The target is a siroheme decarboxylase AsnC-like ligand binding domain-containing protein from Candidatus Accumulibacter: MGGAFVLAAMAVPESDWLRVRAIVDSLPEVAHNYRRESDRNSAFNMWFVLATESAAGIAAAIGRIEERSGLPVFAFPKLREYFVEMKLAVRT

The starting binder is a nanobody: QVQLQESGGGLVQAGGSLRLSCAASGNTSSINKMGWYRQAPGKEREFVAGISDVRTFYADSVKGRFTISRDNAKNTVYLQMNSLKPEDTAVYYCAAASLDYPGLYWGQGTQVTVSS

In silico complex, binder last:
Amino acid sequence: MGGAFVLAAMAVPESDWLRVRAIVDSLPEVAHNYRRESDRNSAFNMWFVLATESAAGIAAAIGRIEERSGLPVFAFPKLREYFVEMKLAVRT
Amino acid sequence: QVQLQESGGGLVQAGGSLRLSCAASGNTSSINKMGWYRQAPGKEREFVAGISDVRTFYADSVKGRFTISRDNAKNTVYLQMNSLKPEDTAVYYCAAASLDYPGLYWGQGTQVTVSS
Repeated sequence: MGGAFVLAAMAVPESDWLRVRAIVDSLPEVAHNYRRESDRNSAFNMWFVLATESAAGIAAAIGRIEERSGLPVFAFPKLREYFVEMKLAVRT
Repeated sequence: QVQLQESGGGLVQAGGSLRLSCAASGNTSSINKMGWYRQAPGKEREFVAGISDVRTFYADSVKGRFTISRDNAKNTVYLQMNSLKPEDTAVYYCAAASLDYPGLYWGQGTQVTVSS
């Protein structure tokens, strides 16, 4: 049972990809980490879901990823509005 | 909708300085991060610096030389670029993240050229 659930993204330079992927995947709060090719309207190529007991846990997970990676994490709390786009962009 | 307007680019000799500005307009109340990316010809756009309410971010290649700051209204960000090198030559793009949009808003870019 997850109390809070947020779609998140990062714009990760290719030279940092493996390092940042390992950081993000190391957090137990992270689910569904996947790669998407960036487009002209966004630079985001790494997408994941943060699931925790609370909104405070979401902010803490974001902070840890930002501290360890040195890159900003972008959260989209209006998940329902973006769910269709996320599903269409996923490559299995 | 958010519009971004960069200014301050130009030609400068190596070792010189430039200060870039980016003003946001439109629906700015939901902007939570702003920053700078750059793109040299034939290369992908790369992160340079960013600022939020809680921290600043710098690419390793610019740490100690570039400083990002933001005005009190949080609608304008600045990039002070010191000790410029020819490898800093690129189009610099302002970017803004809003809670209402799953992407970045981009400015049109401003050219920075550092001659040796």

The site is mostly loops, including the target's Leu71, Pro72, Phe74 and Phe76, beside a helix carrying Glu66. The binder's Lys33 and Arg55 form salt bridges with that glutamate, its Phe47 and Phe57 cover target Leu71 and Pro72, and its CDR3 lies against target Phe44, Phe74, Phe76 and Tyr82. Numbering is sequential along each chain rather than by an antibody scheme, and all edits are to the binder.

Every structure and binding outcome here comes from computation rather than experiment. Each round is compared with the baseline, the best design so far.

Round 1 tries F57Y+L99Y+Y101E, which ranks far worse. In the baseline, binder Phe57 rests against target Glu66, Leu71 and Pro72, while binder Leu99 and Tyr101 only graze the surface. The variant cannot be placed reliably on the target, so its contacts are unknown, and no single edit can be blamed.

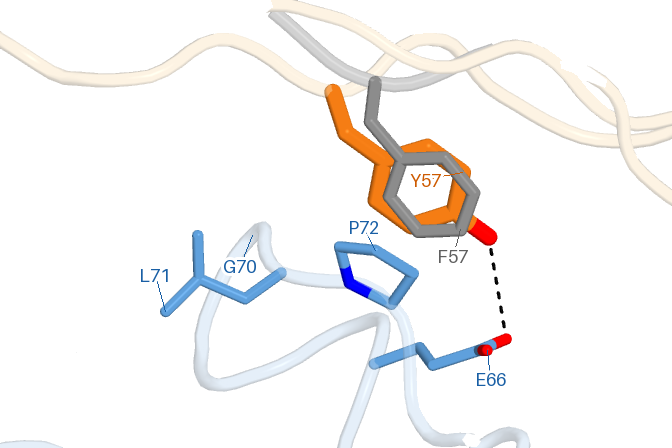
F57Y near target Glu66, Gly70, Leu71 and Pro72, with the old side chain gray, the new one orange and target residues blue. Dashes in these pictures mark polar contacts in a single prediction; the description keeps to bonds found in a majority of the models.

In round 2, F57K is predicted to weaken binding. A lysine at this CDR2 position might seem a good partner for target Glu66, but no dependable complex emerges. Plausibly, a charged side chain is a poor cover for the nonpolar Leu71 and Pro72 of the target.

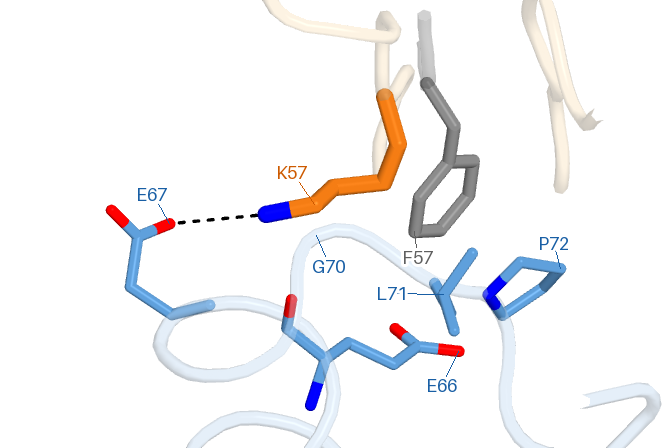
F57K with target Glu66, Glu67, Leu71 and Pro72.

Round 3 tests P102A, and the ranking hardly moves. The CDR3 proline contacts target Phe76 and Tyr82, whereas alanine contacts target Phe76 and Trp47. Exchanging one aromatic neighbor for another appears to be an even trade, and the baseline keeps proline.

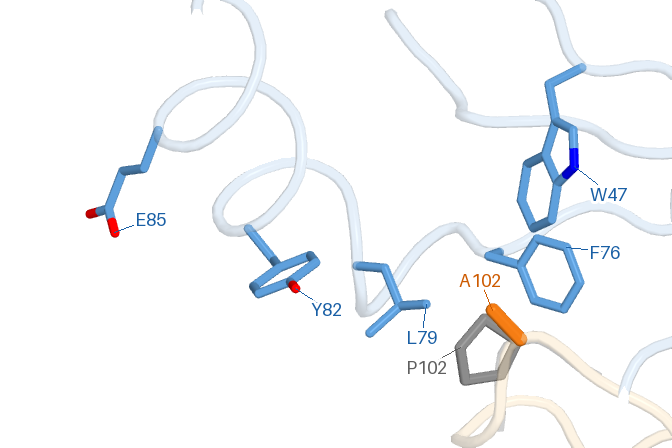
P102A among target Trp47, Phe76, Leu79 and Tyr82.

Y101I, in round 4, ranks about level with the baseline. The tyrosine brushes target Phe76 and Tyr82, and isoleucine is just as loosely engaged with target Phe76 and Leu79. Neither seems to contribute much, and the edit is dropped.

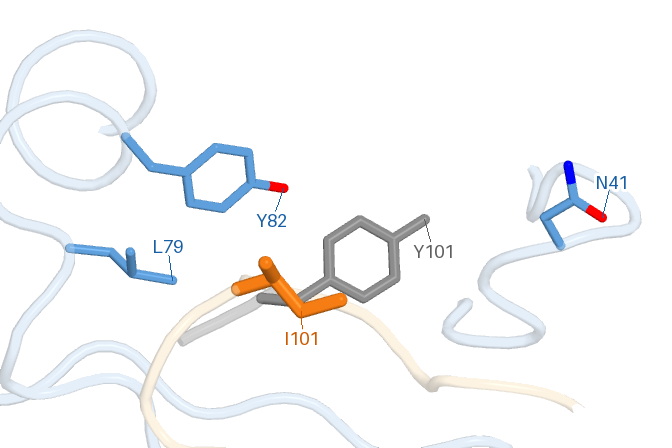
Y101I near target Asn41, Leu79 and Tyr82.

Round 5 combines M34T+A97D+L99Y and ranks worse. Beforehand, binder Met34 in CDR1 has no stable target contact, Ala97 sits against target Phe74, and binder Leu99 skims target Ala75 and Pro77. Placing a carboxylate against a phenyl ring could be costly, but the edits are not separated and the modelled complex is too uncertain to confirm this.

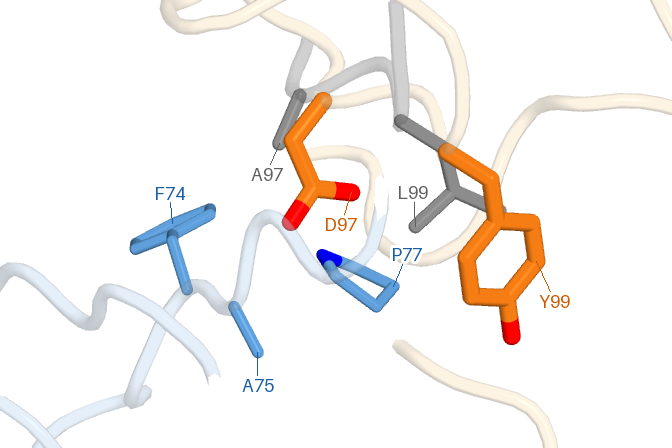
L99Y and A97D beside target Phe74, Ala75 and Pro77.

With L99M in round 6, predicted binding is essentially unchanged. Methionine settles against target Pro77, which leucine only brushes. Elsewhere, binder Phe47 loses target Leu71 and binder Trp106 loses target Ala43, perhaps cancelling the gain. The starting design remains the baseline.

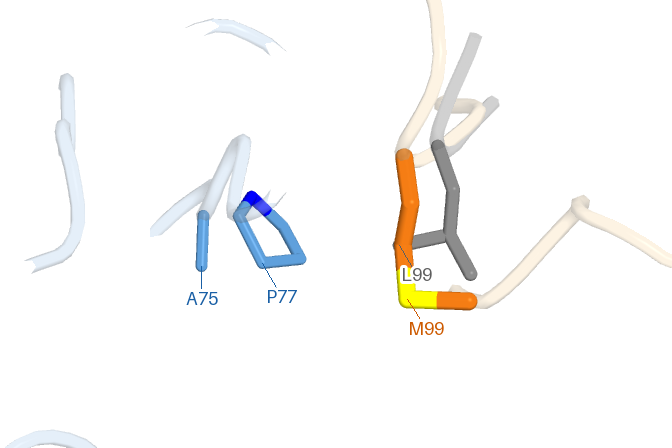
L99M beside target Ala75 and Pro77.

Round 7 introduces S52G+F57L+G103F, which ranks better and becomes the baseline. Binder position 52 has no lasting contact before or after. Leucine at 57 keeps target Glu66, Leu71 and Pro72 and adds Gly70. Phenylalanine at 103 lightly meets target Asn41, as well as the target Ser42, Phe44 and Phe76 that glycine grazes. The binder's framework Glu44 now reaches target Pro13, while binder Lys33 and Trp106 lose their packing with target Pro72 and Ala43, respectively. This round alone cannot divide the credit among the edits.

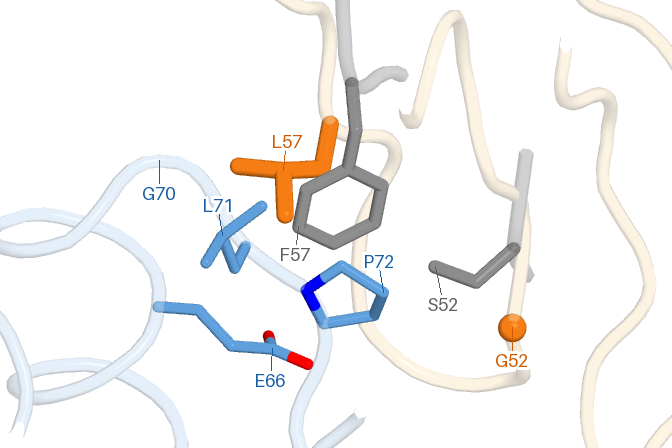
F57L and S52G with target Glu66, Gly70, Leu71 and Pro72.

In round 8, S98T is predicted to strengthen binding and is carried forward. Serine and threonine both just skim target Phe76, so local contacts do not explain the gain. Hydrogen bonds appear between binder Glu44 and target Ser15, and between the backbone of binder Leu104 and target Ser42, although binder Asp100 loses a salt bridge to target Lys78. The branched threonine may act indirectly by shaping CDR3.

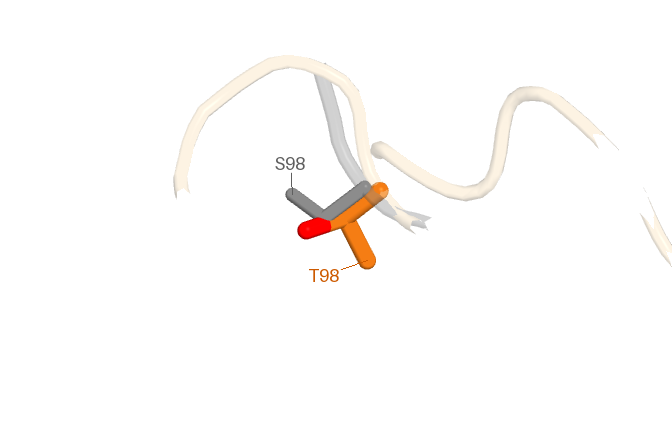
S98T, with no target residue close enough to draw.

Round 9 tries D100W, which ranks worse. The aspartate makes only glancing contact with target Leu79, and tryptophan, for all its size, finds no steady partner. The hydrogen bonds to target Ser15 and Ser42 disappear, suggesting that even a peripheral edit can disturb how the binder sits.

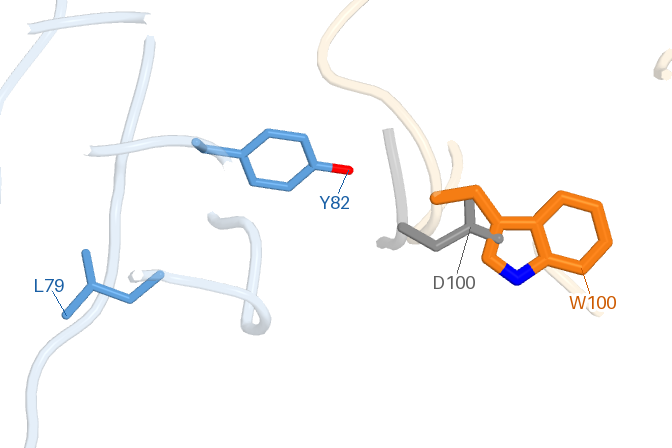
D100W near target Leu79 and Tyr82.

For round 10, L57Y+T98S+F103I is predicted to weaken binding sharply. Baseline Leu57 lies against target Glu66, Leu71 and Pro72, and baseline Phe103 against target Asn41 and Ser42. The variant yields no trustworthy arrangement to compare. It undoes the favorable Thr98 of the binder and, like round 1, puts tyrosine at 57, but the share of each edit is unknown.

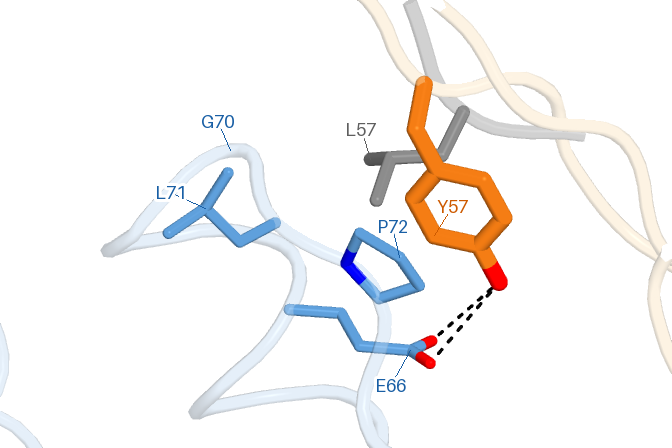
L57Y with target Glu66, Gly70, Leu71 and Pro72.

F103H in round 11 leaves the ranking about where it is. Histidine gives up phenylalanine's closer fit against target Asn41 and Ser42 for light contact with target Arg40, Ser42, Phe44 and Phe76. This partly polar patch seems to accept either ring, and the baseline keeps phenylalanine.

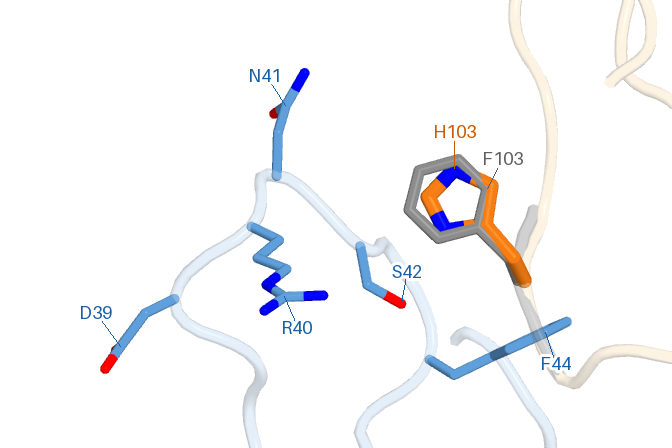
F103H beside target Asp39, Arg40, Asn41, Ser42 and Phe44.

Round 12 tests K33M, and the design ranks far worse. The CDR1 lysine forms a salt bridge with target Glu66, donates a hydrogen bond to the backbone of target Val73 and lies along target Phe74. Methionine merely brushes target Pro72, and binder Leu104 also loses its bond to target Ser42. Methionine has similar reach but no charged amino group, so that group is probably what this spot needs.

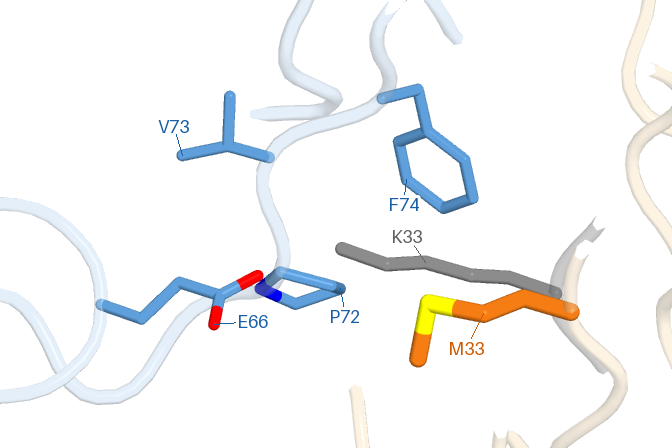
K33M among target Glu66, Pro72, Val73 and Phe74.

In round 13, A97G ranks better and joins the baseline. Alanine presses against target Phe74, while glycine hardly reaches it, so added contact cannot be the explanation. Removing the methyl group may relieve crowding or let CDR3 adopt a more comfortable backbone shape.

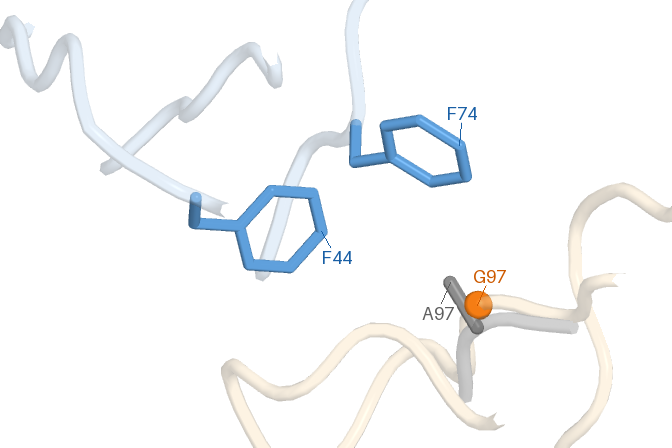
A97G near target Phe44 and Phe74.

Round 14 makes L57F, with a large predicted weakening of binding. Leucine contacts target Glu66 and Pro72 in this baseline, and phenylalanine adds target Leu71. Binder Lys33 and Arg55 gain packing too. However, binder Glu44 loses its contact with target Pro13 and its hydrogen bonds to target Glu14 and Ser15. The larger ring may shift the framework away from that patch, and the result supports a role for F57L in round 7.

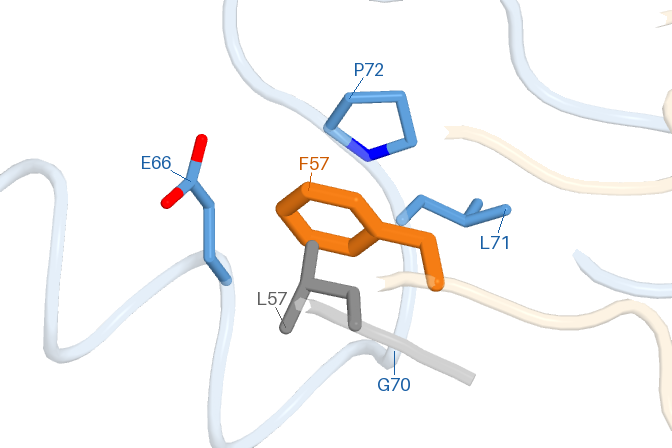
L57F with target Glu66, Gly70, Leu71 and Pro72.

L104I, in round 15, ranks worse. Both isomers nestle against target Phe44 and Phe74, but isoleucine lacks the backbone hydrogen bond to target Ser42, and binder Glu44 loses its bond to target Ser15. Branching closer to the backbone may alter the loop's geometry even when the hydrophobic contacts survive.

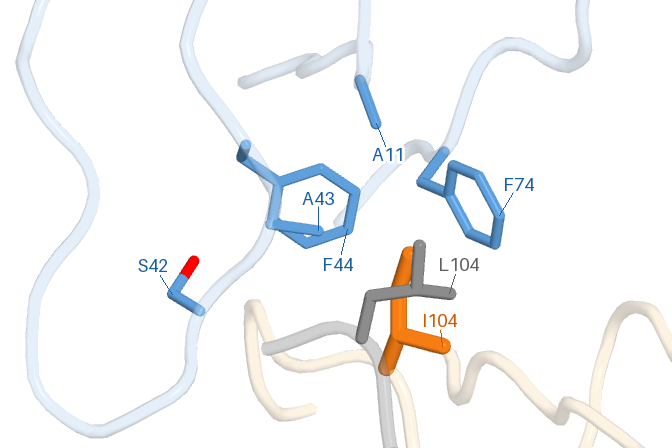
L104I among target Ser42, Ala43, Phe44 and Phe74.

Round 16 tries G97V, which ranks far worse. Where glycine just skims target Phe74, valine engages target Phe44, Phe74 and Phe76. Binder Pro102 gains target Phe44, while binder Leu99 loses target Pro77. With glycine ahead of both alanine and valine, the likely lesson is that bulk here wedges CDR3 out of position despite the extra contacts.

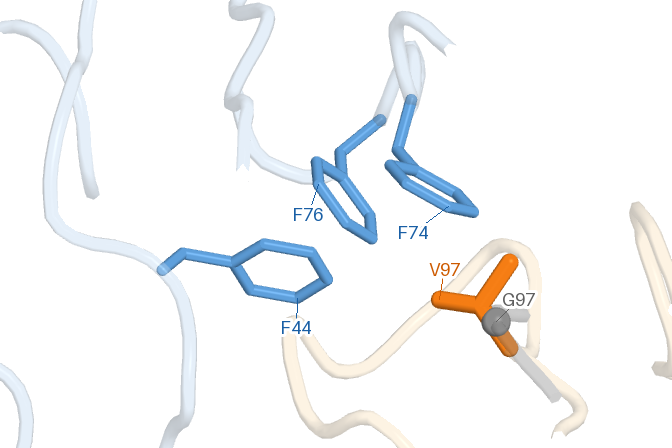
G97V among target Phe44, Phe74 and Phe76.

The best design carries S52G+F57L+A97G+S98T+G103F and ranks far better than the start, with moderate confidence in its predicted interface: QVQLQESGGGLVQAGGSLRLSCAASGNTSSINKMGWYRQAPGKEREFVAGIGDVRTLYADSVKGRFTISRDNAKNTVYLQMNSLKPEDTAVYYCAAGTLDYPFLYWGQGTQVTVSS

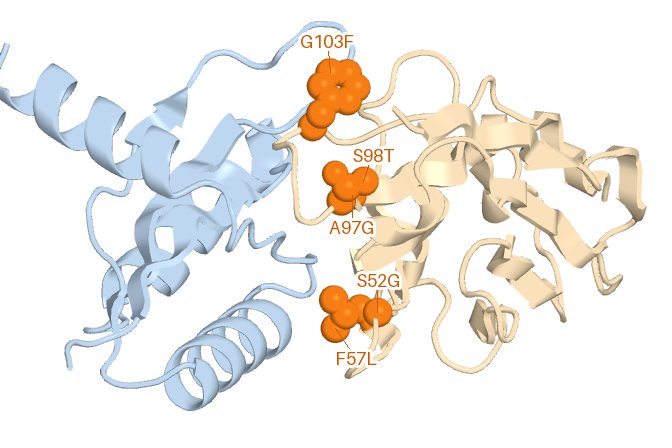
The final complex, with the target pale blue, the binder pale orange and side chains that differ from the start as orange spheres.

The predictions favor a binder that pairs polar anchors with modestly sized hydrophobic groups. Binder Lys33 is the clearest anchor, joined by Arg55 in bridging to target Glu66. The binder's Phe47 and Leu57 cover the patch around target Pro72, with leucine preferred at 57. In CDR3, Pro102 and Leu104 meet the target's aromatic residues, supported by glycine at 97 and threonine at 98. Hydrogen bonds from binder Glu44 to target Glu14 and Ser15, and from the binder's Leu104 backbone to target Ser42, look worth preserving, since losses among them repeatedly accompany worse rankings. There is some latitude for methionine at 99, isoleucine at 101, alanine at 102 and histidine at 103.

The predictions disfavor removing the charge at binder position 33, phenylalanine or lysine at 57, bulk at 97, tryptophan at 100 and isoleucine at 104. Tyrosine at 57 is also suspect, though it is tested only alongside other edits.